# Editing a minibinder against a DUF3572 domain-containing protein

Our target is a DUF3572 domain-containing protein from Hyphomicrobiales.

Target sequence: MQKRPEMQKIAAADPQEVAIAILGWLANEPDMLGRFLALSGVAPIDLRAHMADPGFQAGLLDFVMQDEPSLMTFCEVSGFAPEAVAAAWNKLSGPGLASGEY

Starting minibinder: MTPDEKRIARLDRIILRAARFAERQGGPPPAEVIDALGIADAIVEYEARHSPSLGATADRVLDRAERVVDEYIEAVRRQ

Structure prediction before any mutation:
């Protein structure tokens, strides 16, 4: 009996790798890329200096997590499961500051 | 050459091609070109320094940057 490999989603991933993959996906999404860069305050010429910054990486995750269609499209392109992206988001953005703080 | 060195060399060629063409046009490339090159530069550099598992992402942004530069050159030549 032969079983075809099913398309597997990546269920666990390094949060930094997820964040950088989001930026790579945004490269083909000019309107969303422009909005992200405006929100982040980072010009494209300065991206190299910010790539390893945890705040910048968290901002990429925040941006994708705010918009379910964008999250789903990113997951389709990247192969990450939505759960893995959400886990990366939780690790980089912390424990949900709105629940216990101003 | 390693895959990282090949990606860096490819990026350098794309940047140089866009820069030399823009110089002949007497002005900078359009913002779309500059943005695509900036993203490709950042991701290729990050992949090389931090995470080889981002190779496919780096290849995709290089492919995109090359297309954006090709379209820029073609659009100017058609005018």
């Amino acid at each position: 009996m032969q079983k075809r490999p099913e398309m597997q989603k990546i269920a666990a991933a390094d949060p930094q790798e997820v964040a950088i993959a989001i930026l790579g996906w945004l490269a083909n999404e000019p309107d969303m890329l422009g909005r992200f860069l405006a929100l982040s305050g980072v010009a494209p010429i300065d991206l190299r200096a910010h790539m390893a910054d945890p705040g910048f990486q968290a901002g990429l995750l925040d941006f994708v997590m705010q918009d379910e269609p964008s999250l789903m499209t990113f997951c389709e392109v990247s192969g990450f499961a939505p759960e893995a992206v959400a886990a990366a988001w939780n690790k980089l953005s912390g424990p949900g500051l709105a629940s216990g703080e101003y | 050459m390693t895959p990282d060195e090949k990606r860096i060399a490819r990026l350098d060629r794309i940047i140089l091609r866009a820069a030399r063409f823009a110089e002949r046009q007497g002005g900078p490339p359009p913002a779309e070109v500059i943005d695509a090159l900036g993203i490709a530069d950042a991701i290729v550099e990050y992949e090389a320094r931090h995470s080889p598992s981002l190779g496919a992402t780096a290849d995709r942004v290089l492919d995109r940057a090359e297309r954006v530069v090709d379209e820029y050159i073609e659009a100017v030549r058609r005018q």

Every structure and every effect on binding here is a computed estimate, untested by experiment.

## Round 1: Ala42 to Ser

We begin with Ala42 to Ser, in the binder's second helix, and its predicted consequence for complex formation: a loss. The alanine's methyl group rests against the target's Leu47, Arg48 and Met51. Serine keeps Met51 and makes a hydrogen bond to the Arg48 backbone, but lets go of Leu47. Elsewhere, binder Glu45 gains a salt bridge to target Arg48, while binder Arg64 loses its hydrogen bond to the backbone of target Ala27. The new polar contacts may not repay the cost of fitting a hydroxyl into a snug spot. We keep alanine.

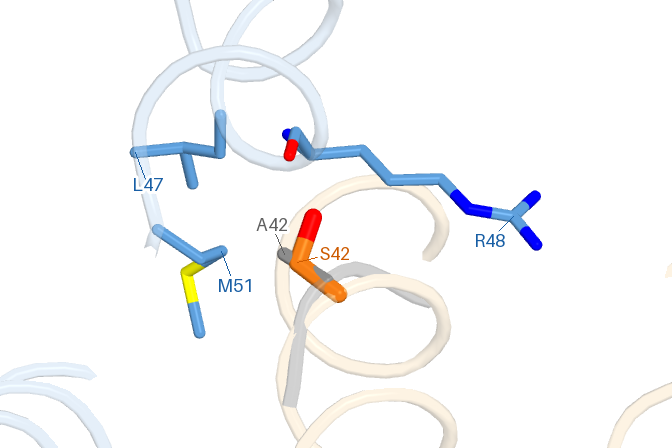
Ala42 to Ser, with the old side chain in gray, the new one in orange, and the target's Leu47, Arg48 and Met51 in blue. Here and below, any dashes link polar atoms that lie close in one sampled model; the text goes by what most predictions agree on, which may be fewer bonds.

## Round 2: Ala42 to Arg

The predicted effect of Ala42 to Arg on binding is severely detrimental. Where alanine sits neatly against the target, the arginine variant has no reliable placement, so we have no new contacts to read. Plausibly, the long side chain lacks room, and its positive charge is unwelcome beside the target's Arg48.

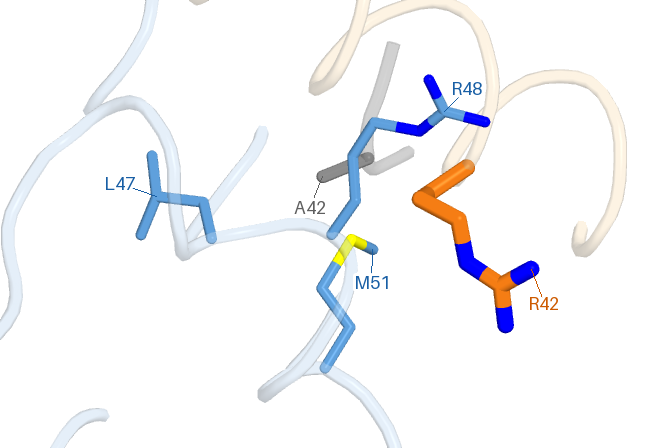
Ala42 to Arg, shown with the target's Leu47, Arg48 and Met51.

## Round 3: Val61 to Gln

There is reason to expect that Val61 to Gln, in the binder's third helix, makes binding much weaker. Both side chains lie against the target's Gly24, so the contacts alone don't explain the drop. A glycine leaves a flat patch on a helix, and that patch may suit compact, nonpolar valine better than a flexible amide that prefers water. Valine stays.

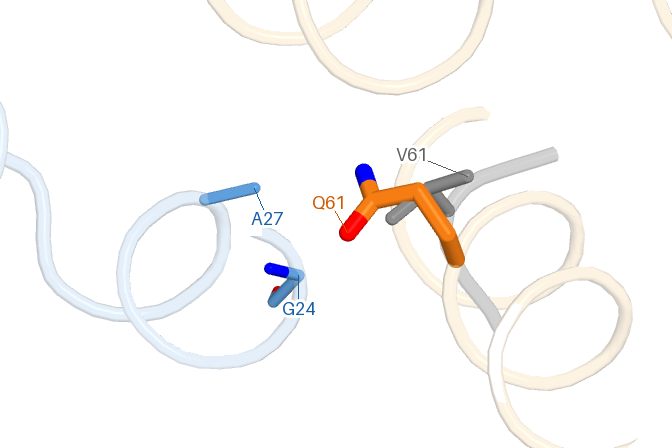
Val61 to Gln beside the target's Gly24 and Ala27.

## Round 4: Ile34 to Leu

Against the working design, Ile34 to Leu in the second helix is predicted to give us a better binder. Isoleucine has no consistent contact with the target, and leucine only grazes target Pro44. Binder Ile39 even loses its contact with target Leu47, so the interface offers little explanation. Leucine generally favors a helix more than isoleucine does, which may help. Leu34 enters the working design.

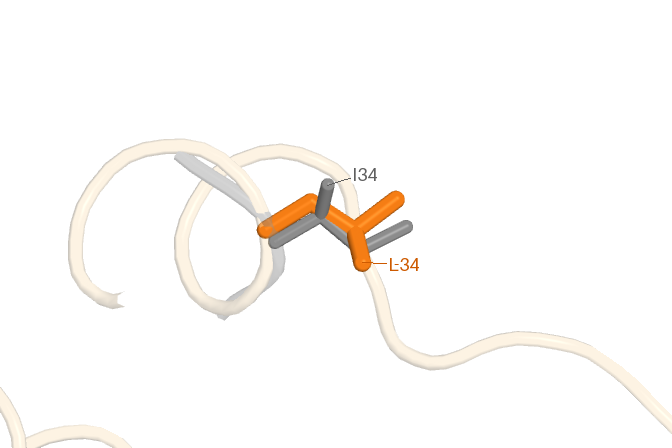
Ile34 to Leu, with no target residue near enough to be drawn.

## Round 5: Ile39 to Met

Here's what Ile39 to Met does to this binder: it sharply lowers predicted affinity. From the second helix, isoleucine nestles into a hydrophobic patch formed by the target's Leu23, Ala27 and Leu33. Methionine keeps those partners and reaches target Leu47 as well, but binder Val61 comes away from target Gly24. Notice that touching more residues needn't mean fitting better. The longer, floppier chain may disturb how the neighboring helix sits, and we keep isoleucine.

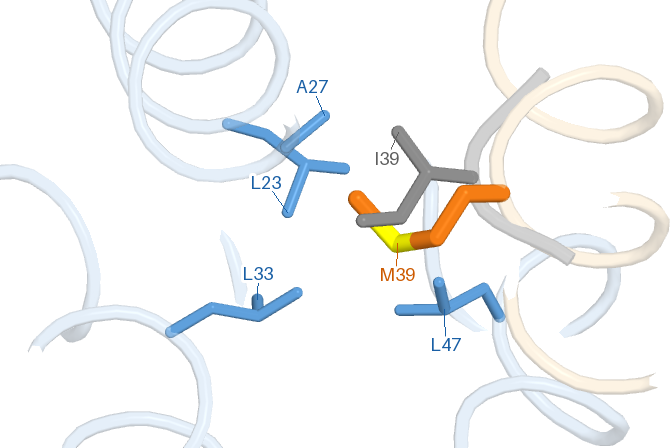
Ile39 to Met among the target's Leu23, Ala27, Leu33 and Leu47.

## Round 6: Ile39 to Arg

Now Ile39 to Arg, and its computed consequence for complex formation: a large loss. With isoleucine gone from that hydrophobic patch, it becomes uncertain how the binder sits on the target at all. A likely reason is the cost of burying a charge among leucine and alanine side chains that can't compensate for it.

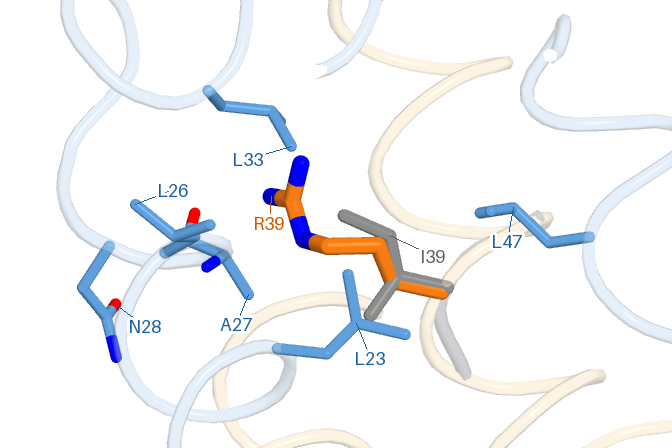
Ile39 to Arg, laid onto the earlier design's pose, with target residues including Leu23, Ala27, Leu33 and Leu47.

## Round 7: Ala42 to Gly

The modeled effect of Ala42 to Gly on binding is favorable. Glycine gives up alanine's packing against the target's Leu47, Arg48 and Met51, and merely brushes Arg48 and Met51. Along the same helix, binder Asp35 moves from target Pro44 to target Leu33. Glycine usually costs a helix some stability, but here removing the methyl may let the helix settle more comfortably against the target. That reading also fits the poorer results with serine and arginine. We carry Gly42 forward with Leu34.

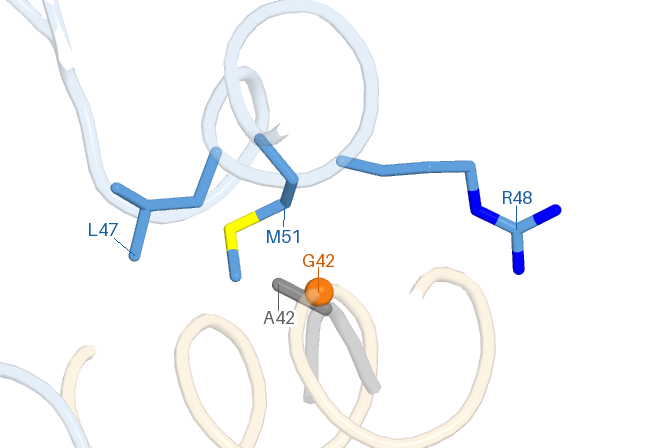
Ala42 to Gly opposite the target's Leu47, Arg48 and Met51.

## Round 8: Ser53 to Arg

We can expect Ser53 to Arg, in the loop between the second and third helices, to make binding neither appreciably stronger nor weaker. Serine forms a hydrogen bond with the target's Glu17. You might imagine arginine making a salt bridge there, but it simply leans against the glutamate. The exchange looks roughly even, and the working design keeps serine.

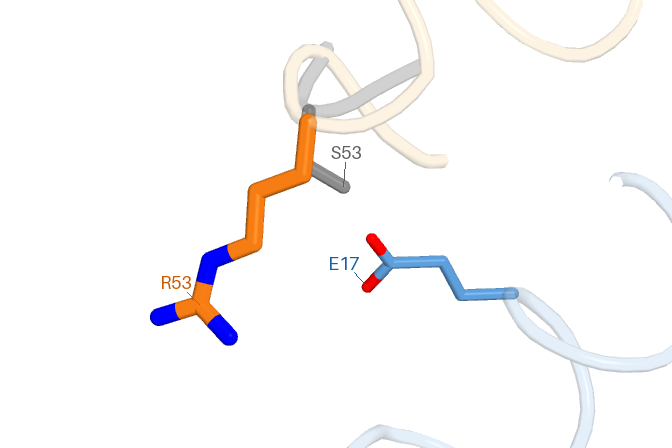
Ser53 to Arg next to the target's Glu17.

## Round 9: Ile43 to Tyr

Compared with the working design, Ile43 to Tyr in the second helix is predicted to leave a far poorer binder. Isoleucine presses against the target's Ile20 and Leu23. Tyrosine retains them, adds target Gly24 and Met51, and donates a hydrogen bond to the Ile20 backbone.

But consider its neighbors. Binder Ile39 trades target Ala27 for Leu47, binder Asp35 slips from target Leu33 back to Pro44, and binder Arg64 loses its hydrogen bond to target Asn28. The bulky ring seems to make its own contacts at the expense of the surrounding fit, so isoleucine stays.

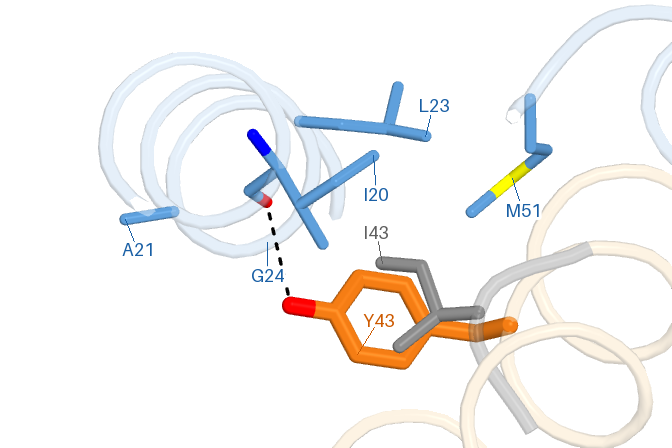
Ile43 to Tyr with the target's Ile20, Ala21, Leu23, Gly24 and Met51.

## Round 10: Leu54 to Tyr

Here's what Leu54 to Tyr does in the binder's loop: it lowers the expected affinity. Leucine touches both Glu17 and Ile20 of the target, whereas tyrosine holds only Glu17. Losing the hydrophobic contact with Ile20 is a plausible cause, and we retain leucine.

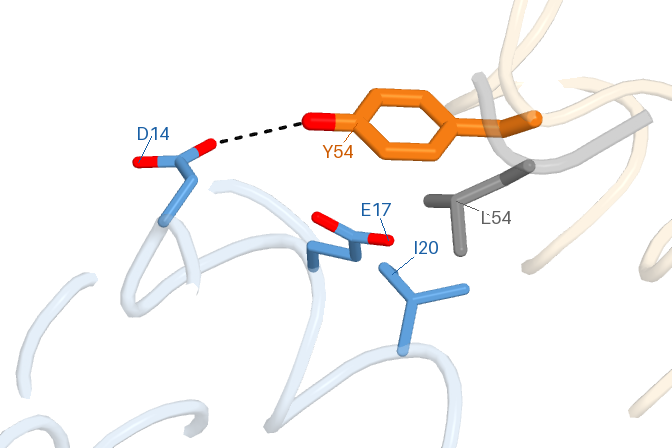
Leu54 to Tyr near the target's Asp14, Glu17 and Ile20.

## Round 11: Tyr46 to Thr

Next comes Tyr46 to Thr, in the second helix, and its predicted consequence for the complex: a heavy loss. The tyrosine spans the target's Ile20, Met51 and Ala52. Threonine reaches only Ile20, and the binder shifts on the target. Binder Ile39 leaves target Leu23 and Ala27, and binder Asp35 swaps target Leu33 for Pro44. New contacts from binder Ile43 to target Ala27 and from binder His50 to target Ile20 don't make up the difference. We can infer that the ring helps hold the binder in position, and we keep it.

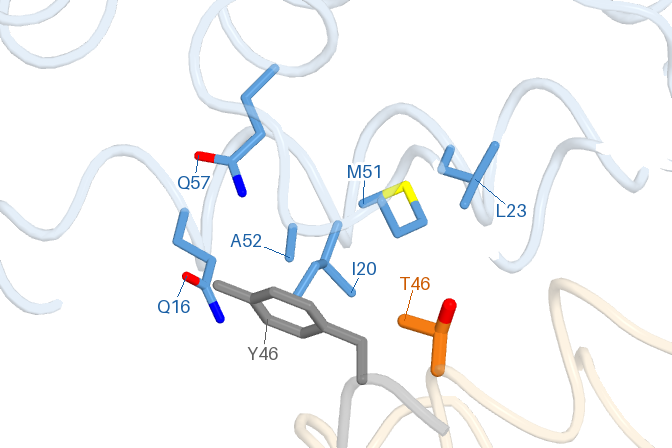
Tyr46 to Thr, with target residues including Ile20, Met51 and Ala52.

## Round 12: Gly38 to Arg

The computed effect of Gly38 to Arg on binding is detrimental. This second-helix glycine only skims the target's Pro44 and Leu47, while arginine lies against the target's Pro44 and Ile45. Binder Leu54 picks up target Ala21, but binder Ile39 loses target Leu23, and binder Asp35 again moves from target Leu33 to Pro44. The added bulk may prop the helix away from the hydrophobic patch. Glycine remains.

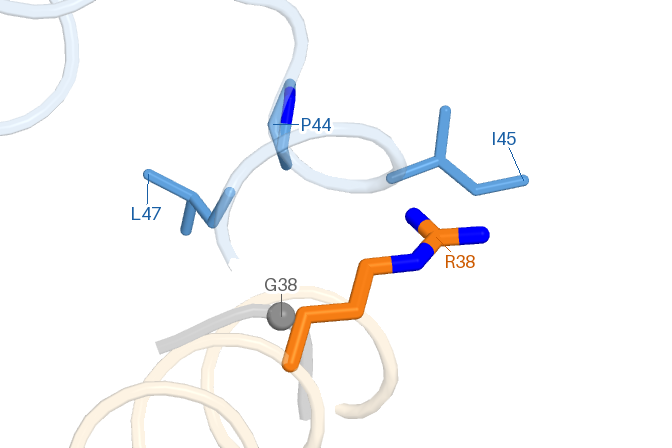
Gly38 to Arg beside the target's Pro44, Ile45 and Leu47.

## Round 13: Gly42 to Lys

There is reason to expect that Gly42 to Lys makes binding far weaker. Glycine sits lightly against the target's Arg48 and Met51, and with lysine no dependable arrangement of the complex emerges. As with arginine here, crowding and charge repulsion are both plausible. Taken together, the variants at this position suggest very little room, so Gly42 stays.

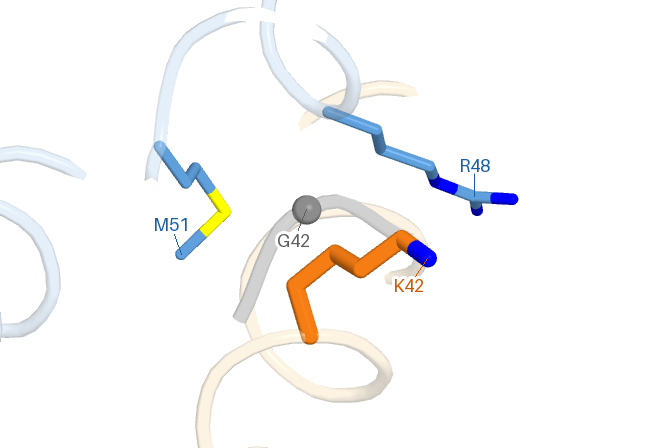
Gly42 to Lys, shown with the target's Arg48 and Met51.

## Round 14: Thr57 to Val

Against the working design, Thr57 to Val in the third helix is predicted to yield a better binder. Threonine makes only glancing contact with the target's Gly24, while valine settles against target Ala21. These side chains have nearly the same shape, with a methyl in place of a hydroxyl, so the gain probably comes from offering a nonpolar group to a nonpolar surface. Val57 joins Leu34 and Gly42 in the working design.

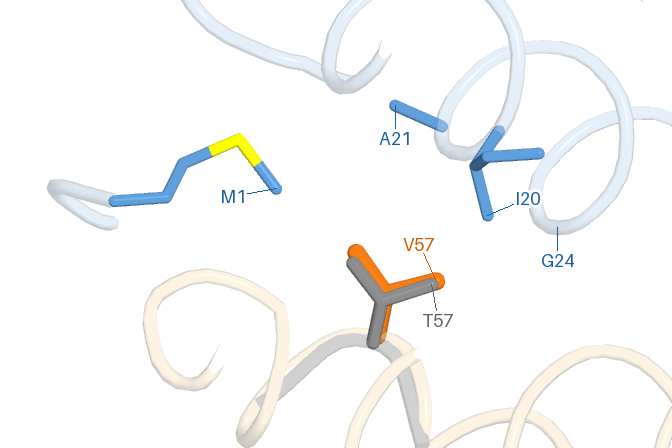
Thr57 to Val, with target residues including Ile20, Ala21 and Gly24.

## Round 15: Arg64 to Met

Here's what Arg64 to Met, further along the third helix, does to this binder: it greatly lowers modeled affinity. Arginine lies along the target's Ala27 and Asn28, hydrogen bonding to the Ala27 backbone and to Asn28. Methionine's side chain can't donate those bonds and only rests on Asn28.

Binder Arg67 picks up a hydrogen bond to Asn28, but other contacts move too. Binder Ile39 exchanges target Leu23 for Leu47, binder Asp35 exchanges target Leu33 for Pro44, and binder Asp41 stops packing against target Arg48. Arg64 appears to anchor this edge of the interface, and we keep it.

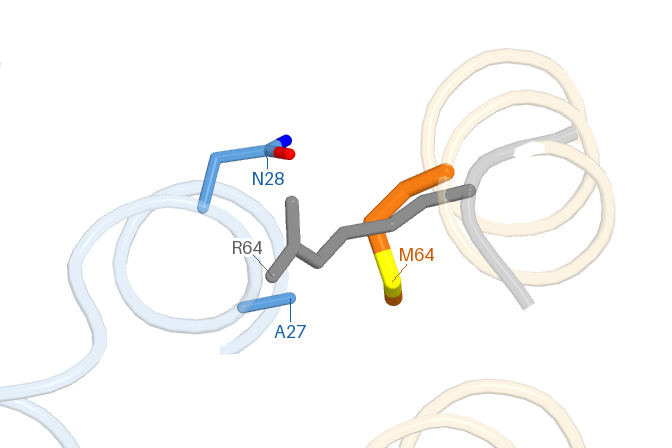
Arg64 to Met facing the target's Ala27 and Asn28.

## Round 16: Glu45 to Asp

Now Glu45 to Asp, in the second helix, and its predicted consequence for complex formation: essentially no difference. Glutamate rests against the target's Arg48, and aspartate keeps that contact while adding a salt bridge. However, binder Arg49 now lies close to the same target arginine, and their repulsion may cancel the benefit. The working design keeps glutamate.

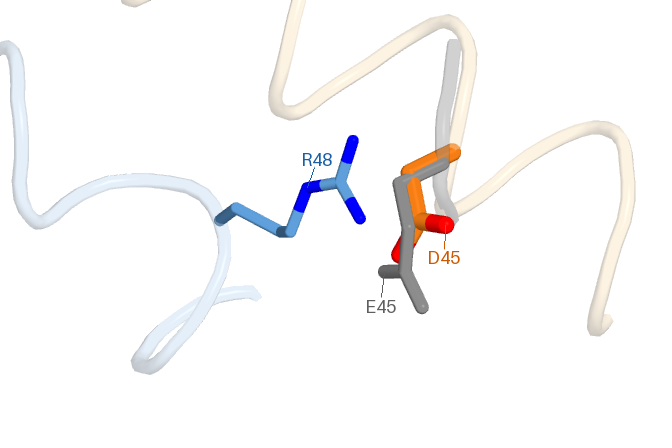
Glu45 to Asp beside the target's Arg48.

## The design with Ile34 to Leu, Ala42 to Gly and Thr57 to Val

The best design overall carries Ile34 to Leu, Ala42 to Gly and Thr57 to Val. It is predicted to bind far better than the starting design, and its interface is modeled with confidence.

Final sequence: MTPDEKRIARLDRIILRAARFAERQGGPPPAEVLDALGIADGIVEYEARHSPSLGAVADRVLDRAERVVDEYIEAVRRQ

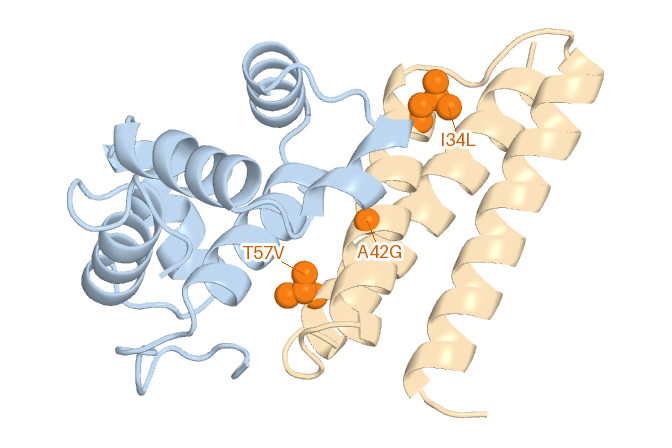
The whole final complex, with the target in pale blue, the binder in pale orange, and the side chains that differ from the start as orange spheres.

## What this target wants from a binder

The predictions favor a closely fitted hydrophobic center on the binder's second helix. Branched, nonpolar Ile39 covers the target's Leu23, Ala27 and Leu33, and binder Ile43 covers target Ile20 and Leu23. The aromatic ring of binder Tyr46 reaches across target Ile20, Met51 and Ala52. On the same helix, glycine fares best of the residues tried at positions 38 and 42, and leucine is preferred at 34 despite hardly meeting the target.

On the third helix, the predictions favor compact valines at 57 and 61, facing the target's Ala21 and Gly24, and an arginine at 64 to hydrogen bond with target Ala27 and Asn28. In the loop, they favor Leu54 against target Ile20. Polar contacts line the edges, where binder Ser51 and Ser53 meet target Glu17 and binder Asp41 pairs with target Arg48. Ser51 and Asp41 go unedited, while positions 53 and 45 each tolerate the substitution tried.

What should you avoid? The predictions disfavor long, positively charged side chains at binder positions 38, 39 and 42, methionine at 39 or 64, tyrosine at 43 or 54, glutamine at 61, and shrinking Tyr46 to threonine. Above all, they favor modest edits that preserve the surrounding fit over larger side chains that add contacts while displacing their neighbors.